# Reading a minibinder interface with dUTP diphosphatase

The target is dUTP diphosphatase: MTILPVSIPRGAPVPARSHAHDAGIDLYAAKRVHIEPGEVTVVPTGARVAIPAGHVGIVALRSSLAYGRSLALANGIGVIDAGYRGEIRVALATWEPTPELIDAGERIAQLLIVPIATPAVELVEDLPPSGDGRGTDGFGSSGR

The starting minibinder: MEAILRMLREIRDGLEFWLRMAQERHRKYRDAGDKEAAGIYLRFVKKYKESLKIVNALIEQLEQ

Predicted structure:
């Protein structure tokens, strides 16, 4: 069983799955922020995680903020590498012409831990032949 | 593993929705001559395309 070490400030909401089988871990705003139209606002979560080797963290906006309040992650998703130990911060923007308020303790995002392939890089003089018959004839023909 | 794939597909669908909206708003403000607003939404278009590449790669990897 894989354990995700999590560190938060004292008194902050503990990142948790709402249900035991949920893939996403809820993240909460650590403080009150105002999101001004036309600006990107960085919202601290207070959370730090030790993502296991061979995995990546994906930070995505909670669906209720995305569809109910027209808030968007400025970068689409957040990508948290396994070696990152800093605070998870969420960059938000509003698509409404008026400011939005995020209160401290409000659920703003989800963290998904995804296994990834991390093959070692080996420098070679020539690539192995492809098993699908493409060989070397694909290079000049793609035309893009 | 099924729960991870399901959530990644939901994230992809959301990014595709927001990409379409960003493209529509970019065109709207560009056509209206509002360079500042057009630039903001063009940056969102670029960021969402980048995020989609990552999410699609993760989905493809996990489906194998």
């Amino acid at each position: 069983m894989t354990i995700l070490p999590v560190s938060i400030p004292r008194g902050a909401p503990v990142p948790a799955r709402s249900h035991a089988h949920d893939a996403g871990i809820d993240l909460y705003a650590a403080k009150r922020v105002h999101i001004e139209p036309g600006e990107v606002t960085v919202v601290p979560t207070g959370a730090r995680v030790a993502i296991p080797a061979g995995h990546v963290g994906i930070v995505a906006l909670r669906s209720s903020l995305a569809y109910g309040r027209s808030l968007a992650l400025a970068n689409g998703i957040g990508v948290i590498d396994a070696g990152y130990r800093g605070e998870i911060r969420v960059a938000l923007a509003t698509w409404e012409p008026t400011p939005e308020l995020i209160d401290a303790g409000e659920r703003i995002a989800q963290l998904l831990i995804v296994p990834i392939a991390t093959p070692a890089v080996e420098l070679v003089e020539d690539l192995p032949p492809s098993g699908d018959g493409r060989g070397t004839d694909g290079f000049g023909s793609s035309g893009r | 593993m099924e729960a991870i794939l399901r959530m990644l597909r939901e994230i992809r669908d959301g990014l595709e929705f927001w990409l379409r909206m960003a493209q529509e708003r970019h065109r709207k403000y560009r056509d209206a001559g509002d360079k500042e607003a057009a630039g903001i939404y063009l940056r969102f278009v670029k960021k969402y395309k980048e995020s989609l590449k990552i999410v699609n790669a993760l989905i493809e990897q996990l489906e194998q």

Every structure here is computed, and every verdict on binding comes from a prediction about the interface, not from a measurement.

## I11T + K47R

What happens with I11T in the binder's first helix and K47R in its second? Predicted affinity falls, so the starting design remains the current lead. Binder I11 rests against target A60, whereas threonine only grazes A60 and I77. Arginine keeps the lysine's contact with target N75. A shorter, more polar side chain at 11 is the likelier culprit, though the edits are not separated.

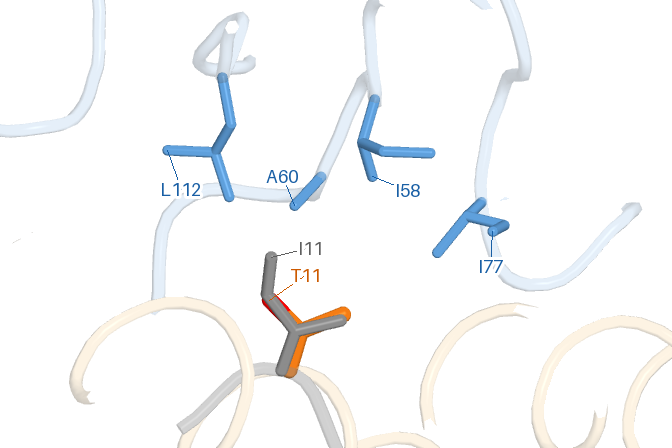
I11T beside target I58, A60, I77 and L112, with the old side chain gray, the new one orange and target residues blue. In every panel, a dashed line is a polar contact in that particular model; the text goes by what most predictions agree on, which may be fewer bonds.

## L58V

How much does a single carbon matter in the second-helix edit L58V? The modelled interface deteriorates sharply, and leucine stays. Binder L58 reaches target V56, I58 and V114, while valine scarcely meets V114. Binder L8 loses its contact with V114 too. This hydrophobic patch seems to need a side chain with enough reach.

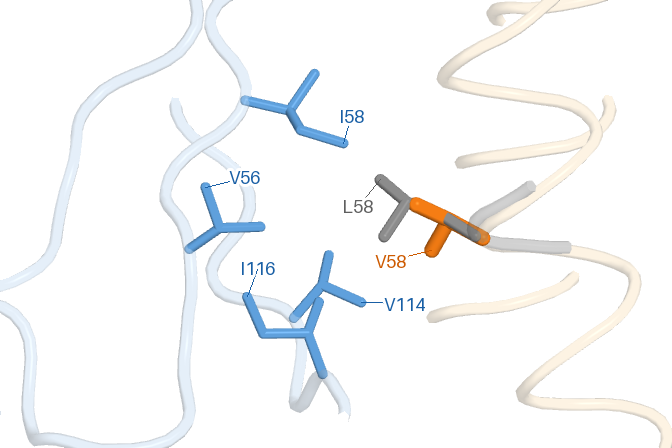
L58V with target V56, I58, V114 and I116.

## I54V + V55L

What if one second-helix residue shrinks and its neighbour grows, as in I54V + V55L? Predicted affinity hardly moves, and the pair is not kept. Both positions touch target I77 before and after, suggesting that this loop residue accepts modest reshuffling of the aliphatic side chains around it.

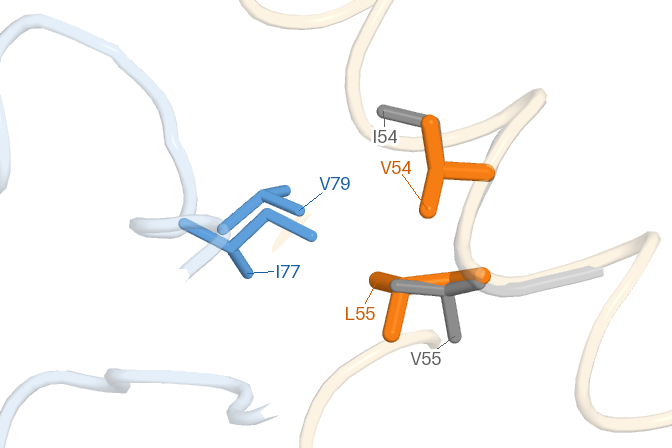
I54V + V55L with target I77 and V79.

## Q61D

Does Q61D, near the end of the second helix, make a difference? It is predicted to be harmless, though the current lead keeps glutamine. Binder Q61 hydrogen-bonds to the backbone of target P115 and A117 and leans on I116; the shorter aspartate makes no lasting contact. Elsewhere, binder R25 gains a salt bridge to target E96, and binder M21 leaves target W95. Either these changes offset each other or the glutamine's bonds add little.

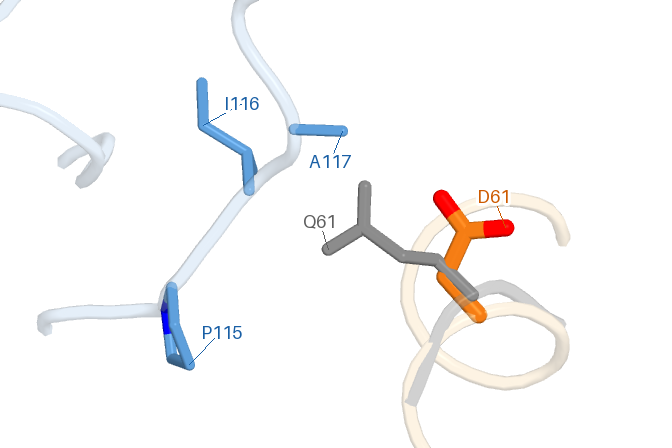
Q61D with target P115, I116 and A117.

## L15Y + F44L

How does L15Y + F44L fare, adding a ring to the first helix and removing one from the second? This variant is far less likely to bind, by the model, and is dropped. Binder L15 normally lies against target G76 and I77, and binder F44 against target A74, A93 and W95. The variant cannot be placed reliably, so it offers no contacts to interpret. Crowding at 15 and lost aromatic packing at 44 are both possible.

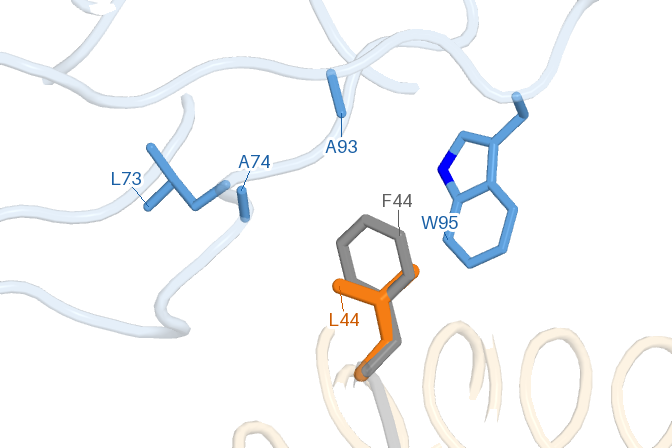
F44L with target L73, A74, A93 and W95.

## M7Y + G14M + K47L

What comes of M7Y + G14M + K47L, which enlarges two first-helix residues and removes a second-helix charge? The combination is predicted to be harmful and is set aside. Binder Y7 keeps methionine's contacts with target A23, G24, Q110 and L112, adding a hydrogen bond to Q110. Binder M14 reaches target L61, A66 and Y67, with a backbone hydrogen bond to Y67. However, L47 only brushes target A74 and N75, and binder F44 loses target A93. Those losses may outweigh the added contacts.

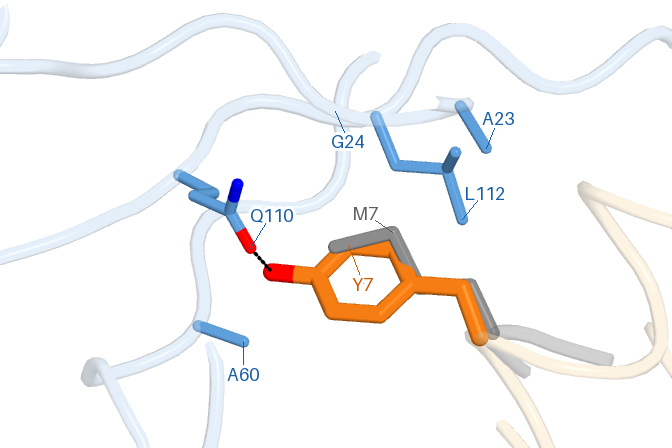
M7Y with target A23, G24, A60, Q110 and L112.

## I54W

What does the large ring of I54W do on the second helix? It lowers predicted affinity, so isoleucine is retained. Tryptophan reaches target V56 and V79 but gives up I77. Since valine here keeps I77 and is tolerated alongside V55L, the position appears to suit a compact side chain.

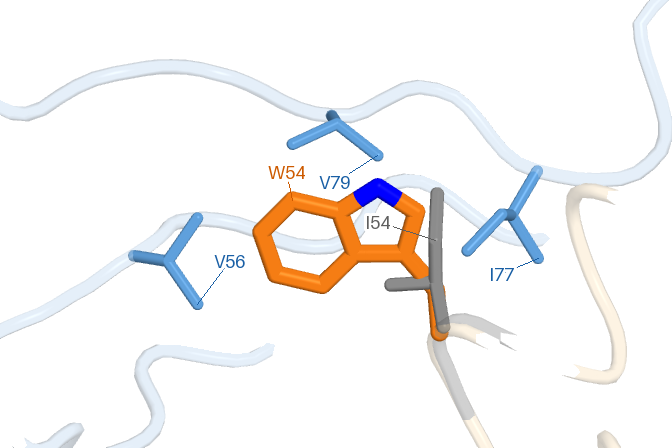
I54W with target V56, I77 and V79.

## K47L

And K47L by itself? The modelled interface deteriorates, leaving the current lead unchanged. Lysine lies along target N75, whereas leucine merely skims A74 and N75. Binder W18 also loses target S70, binder F44 loses target A74, and binder Y48 loses its bond to target L73, although binder R25 gains a salt bridge to target E96. A branched hydrophobe probably suits the polar N75 poorly, which could also explain the result of M7Y + G14M + K47L.

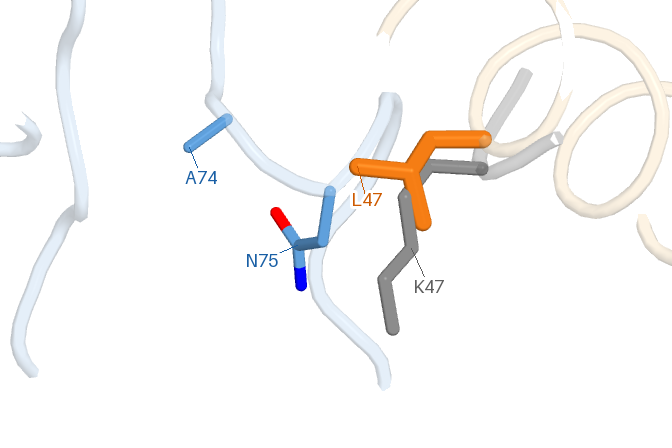
K47L with target A74 and N75.

## L15F + M21Q + I54V

Where does L15F + M21Q + I54V, spanning both helices, take the design? Predicted affinity falls steeply, and none of the edits is kept. The current lead sets L15 against target G76 and I77, M21 against target W95, and I54 against target I77. The variant has no dependable placement to compare. Both variants with a ring at 15 behave this way, hinting at limited room beside the target loop, but neither isolates that edit.

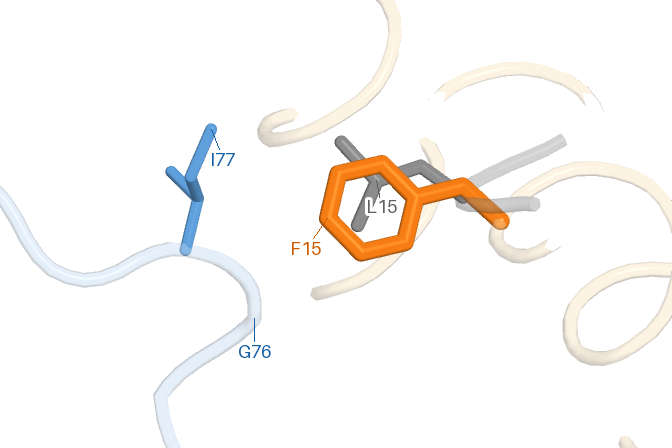
L15F with target G76 and I77.

## Y48F

What follows when Y48F removes a hydroxyl from the second helix? Predicted affinity rises, and this variant becomes the current lead. Phenylalanine gives up tyrosine's hydrogen bond to the backbone of target L73 but still meets G76 and W95. A hydroxyl must shed water to enter an interface, and in this setting its bond may not repay that cost.

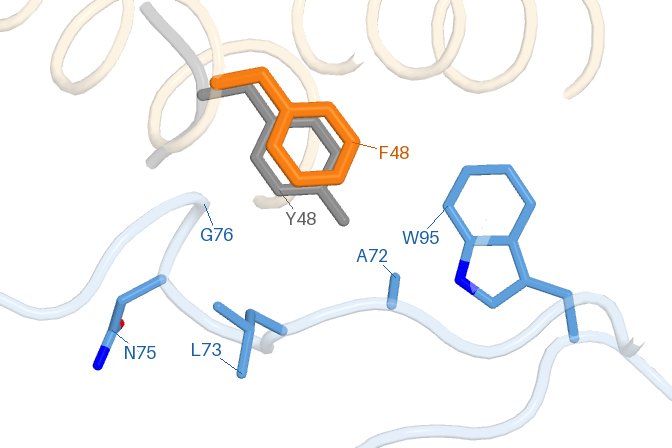
Y48F with target A72, L73, N75, G76 and W95.

## K47E

Does reversing a charge with K47E matter? By the model, binding is about as likely as before, and the current lead stands. Glutamate touches target N75 as lysine does, while binder L62 picks up target P115. Set beside K47L, this suggests that a flexible, polar side chain matters more than the sign of its charge.

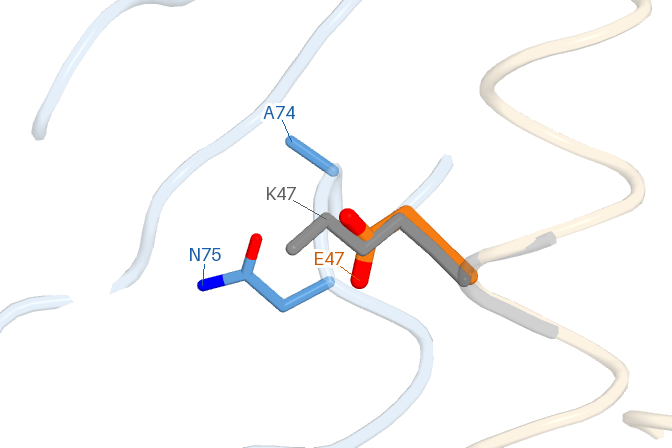
K47E with target A74 and N75.

## M1R + Y41F + F44M

How about M1R + Y41F + F44M, at the binder's N-terminus and along its second helix? The modelled interface gets worse, and the set is discarded. Arginine loses methionine's hold on target P115. Binder F41 still meets target W95, and M44 keeps target A74 and W95 while adding A93. The contacts do not clearly explain the decline.

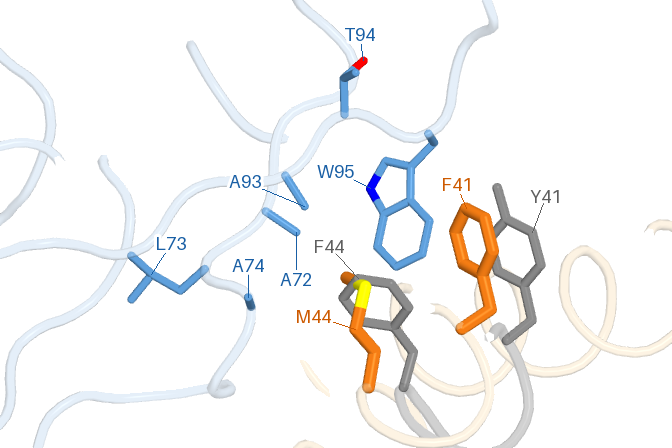
Y41F + F44M with target A72, L73, A74, A93, T94 and W95.

## M1N

What if only the terminal loop changes, through M1N? Predicted affinity holds steady, and the current lead stays as it is. Methionine rests on target P115, which the smaller, polar asparagine hardly reaches. That contact at the end of the chain seems dispensable.

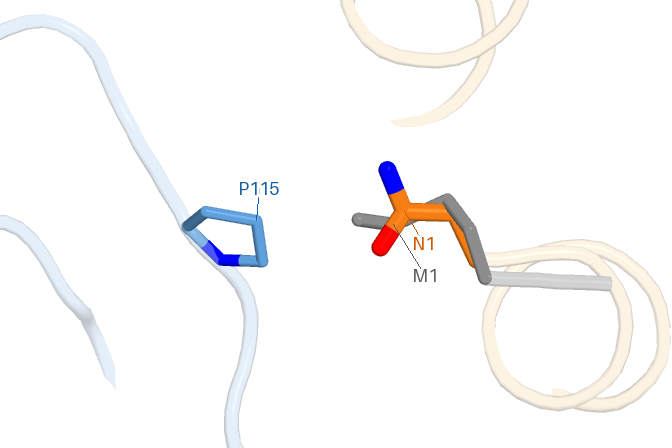
M1N with target P115.

## G14M + W18N

What happens when G14M + W18N shifts bulk one turn along the first helix? The modelled interface improves, making this the current lead. Where glycine only grazes target Y67, methionine contacts L61, S63, A66 and Y67, with a backbone hydrogen bond to Y67. Binder N18 keeps target W95 but gives up A66, S70 and L71. Binder F44 trades target W95 for V40, and binder F48 gains target N75. Filling the space beside the target helix plausibly drives the gain, though G14M is not tested alone.

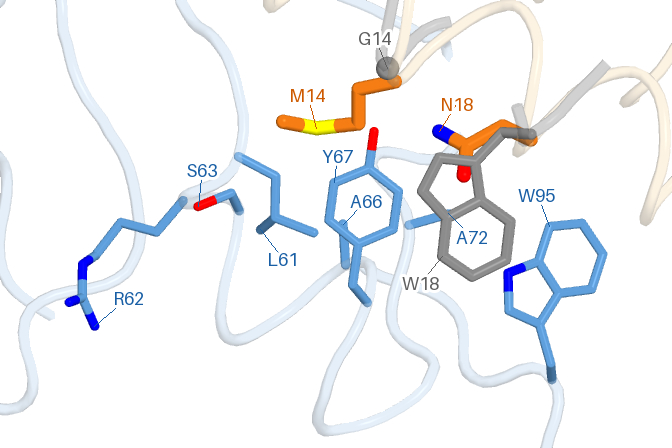
G14M + W18N with target L61, S63, A66, Y67 and W95.

## I11W + R25V

How does the first helix take I11W + R25V? The pair is predicted to be very harmful and is not adopted. Tryptophan extends beyond target A60 to I58, Q110 and L112, yet binder L8 and L58 lose target V114, and binder M14 loses target S63. Valine forfeits arginine's hydrogen bond to the backbone of target W95 and most of its packing there. The ring may wedge its neighbours away, the lost arginine may matter, or both.

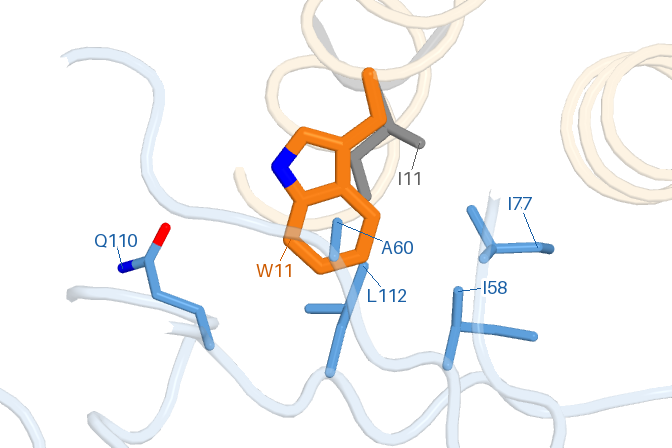
I11W with target I58, A60, I77, Q110 and L112.

## M1N + N18W + K47E

What does M1N + N18W + K47E do with binder M14 in place? This variant is more likely to bind, by the model, and takes over as the current lead. Binder N18 touches only target W95; tryptophan adds L61, A66, A72, L73 and G76 and hydrogen-bonds to the L71 backbone. Binder N1 lets go of target P115, and E47 keeps target N75. Binder M14, A22 and F48 lose packing against target Y67, W95 and N75, respectively. Because M1N and K47E are each neutral on an earlier lead, the broad tryptophan ring is the probable source of the gain.

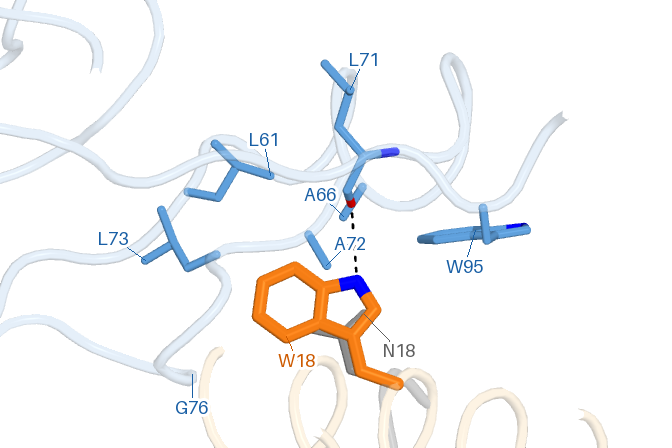
N18W with target L61, A66, L71, A72, L73, G76 and W95.

## F48Y + Q61N

What about restoring a hydroxyl and shortening an amide on the second helix, with F48Y + Q61N? Predicted affinity is essentially unchanged, and neither edit is carried forward. Tyrosine keeps target G76, regains the bond to the L73 backbone and adds N75 and W95. Asparagine loses glutamine's bond to target P115 and its contact with I116. The effects may cancel, or phenylalanine's earlier advantage may depend on its surroundings.

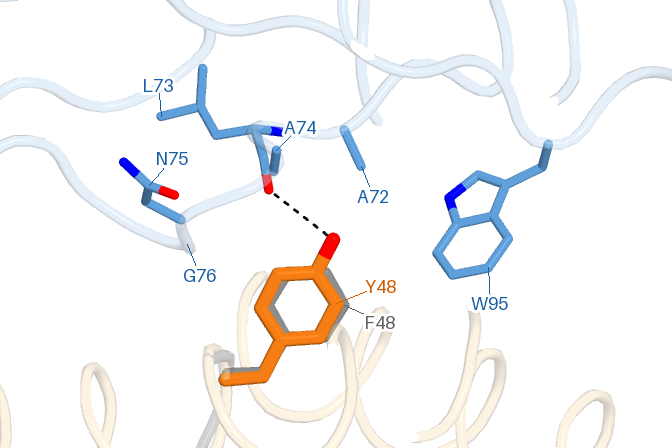
F48Y with target A72, L73, A74, N75, G76 and W95.

## I4L

Does moving a side-chain branch with I4L, early in the first helix, change anything? The modelled interface is about as good as before, and isoleucine stays. Either residue covers target L112 and V114, so either shape seems to serve. Nearby, binder I11 gains target L112 while binder M7 loses target G24.

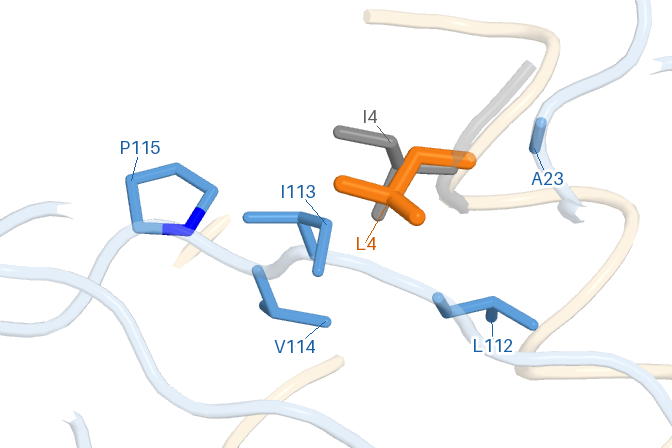
I4L with target A23, L112, I113, V114 and P115.

## M1N + G14M + K47E + Y48F

The best design overall carries M1N + G14M + K47E + Y48F, with W18 back in place. Its interface is confidently modelled, and its predicted binding is far better than that of the start.

Its sequence: NEAILRMLREIRDMLEFWLRMAQERHRKYRDAGDKEAAGIYLRFVKEFKESLKIVNALIEQLEQ

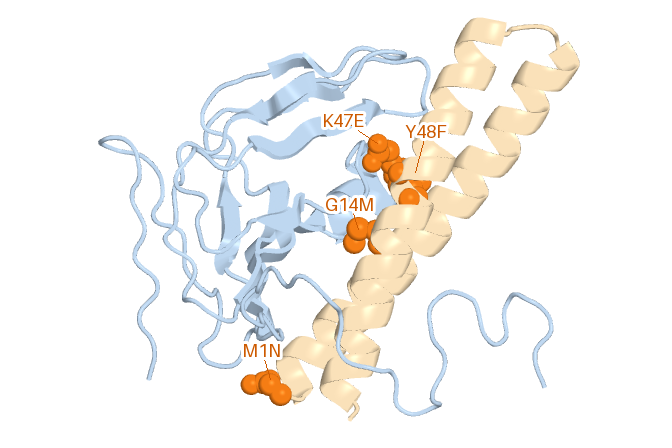
The whole final complex, with the target pale blue, the binder pale orange and the side chains of M1N + G14M + K47E + Y48F as orange spheres.

So what does this target want from a binder? The predictions favor a fitted hydrophobic face. Binder I4, M7, L8, I11 and L58 cover the target strands around I58, A60, L112 and V114, and leucine's reach at binder position 58 is especially important. Methionine at 14 with tryptophan at 18 is the preferred pairing beside target L61 and A66.

Along the target's A74 to I77 loop, the favored design has leucine at 15, phenylalanines at 44 and 48, and modest aliphatic residues at 54 and 55. Binder S51, never varied, hydrogen-bonds to that loop's backbone. Position 47 suits a flexible polar residue of either charge, while binder R25 holds the backbone of target W95. Binder positions 1, 4 and 61 allow some latitude.

The predictions argue against valine at 58, tryptophan at 54 and leucine at 47. With less certainty, because the edits come in combinations, they also disfavor rings at 15, threonine or tryptophan at 11, and replacing binder R25 or F44. They reward side chains that fit without displacing their neighbours more consistently than they reward extra contacts or hydrogen bonds.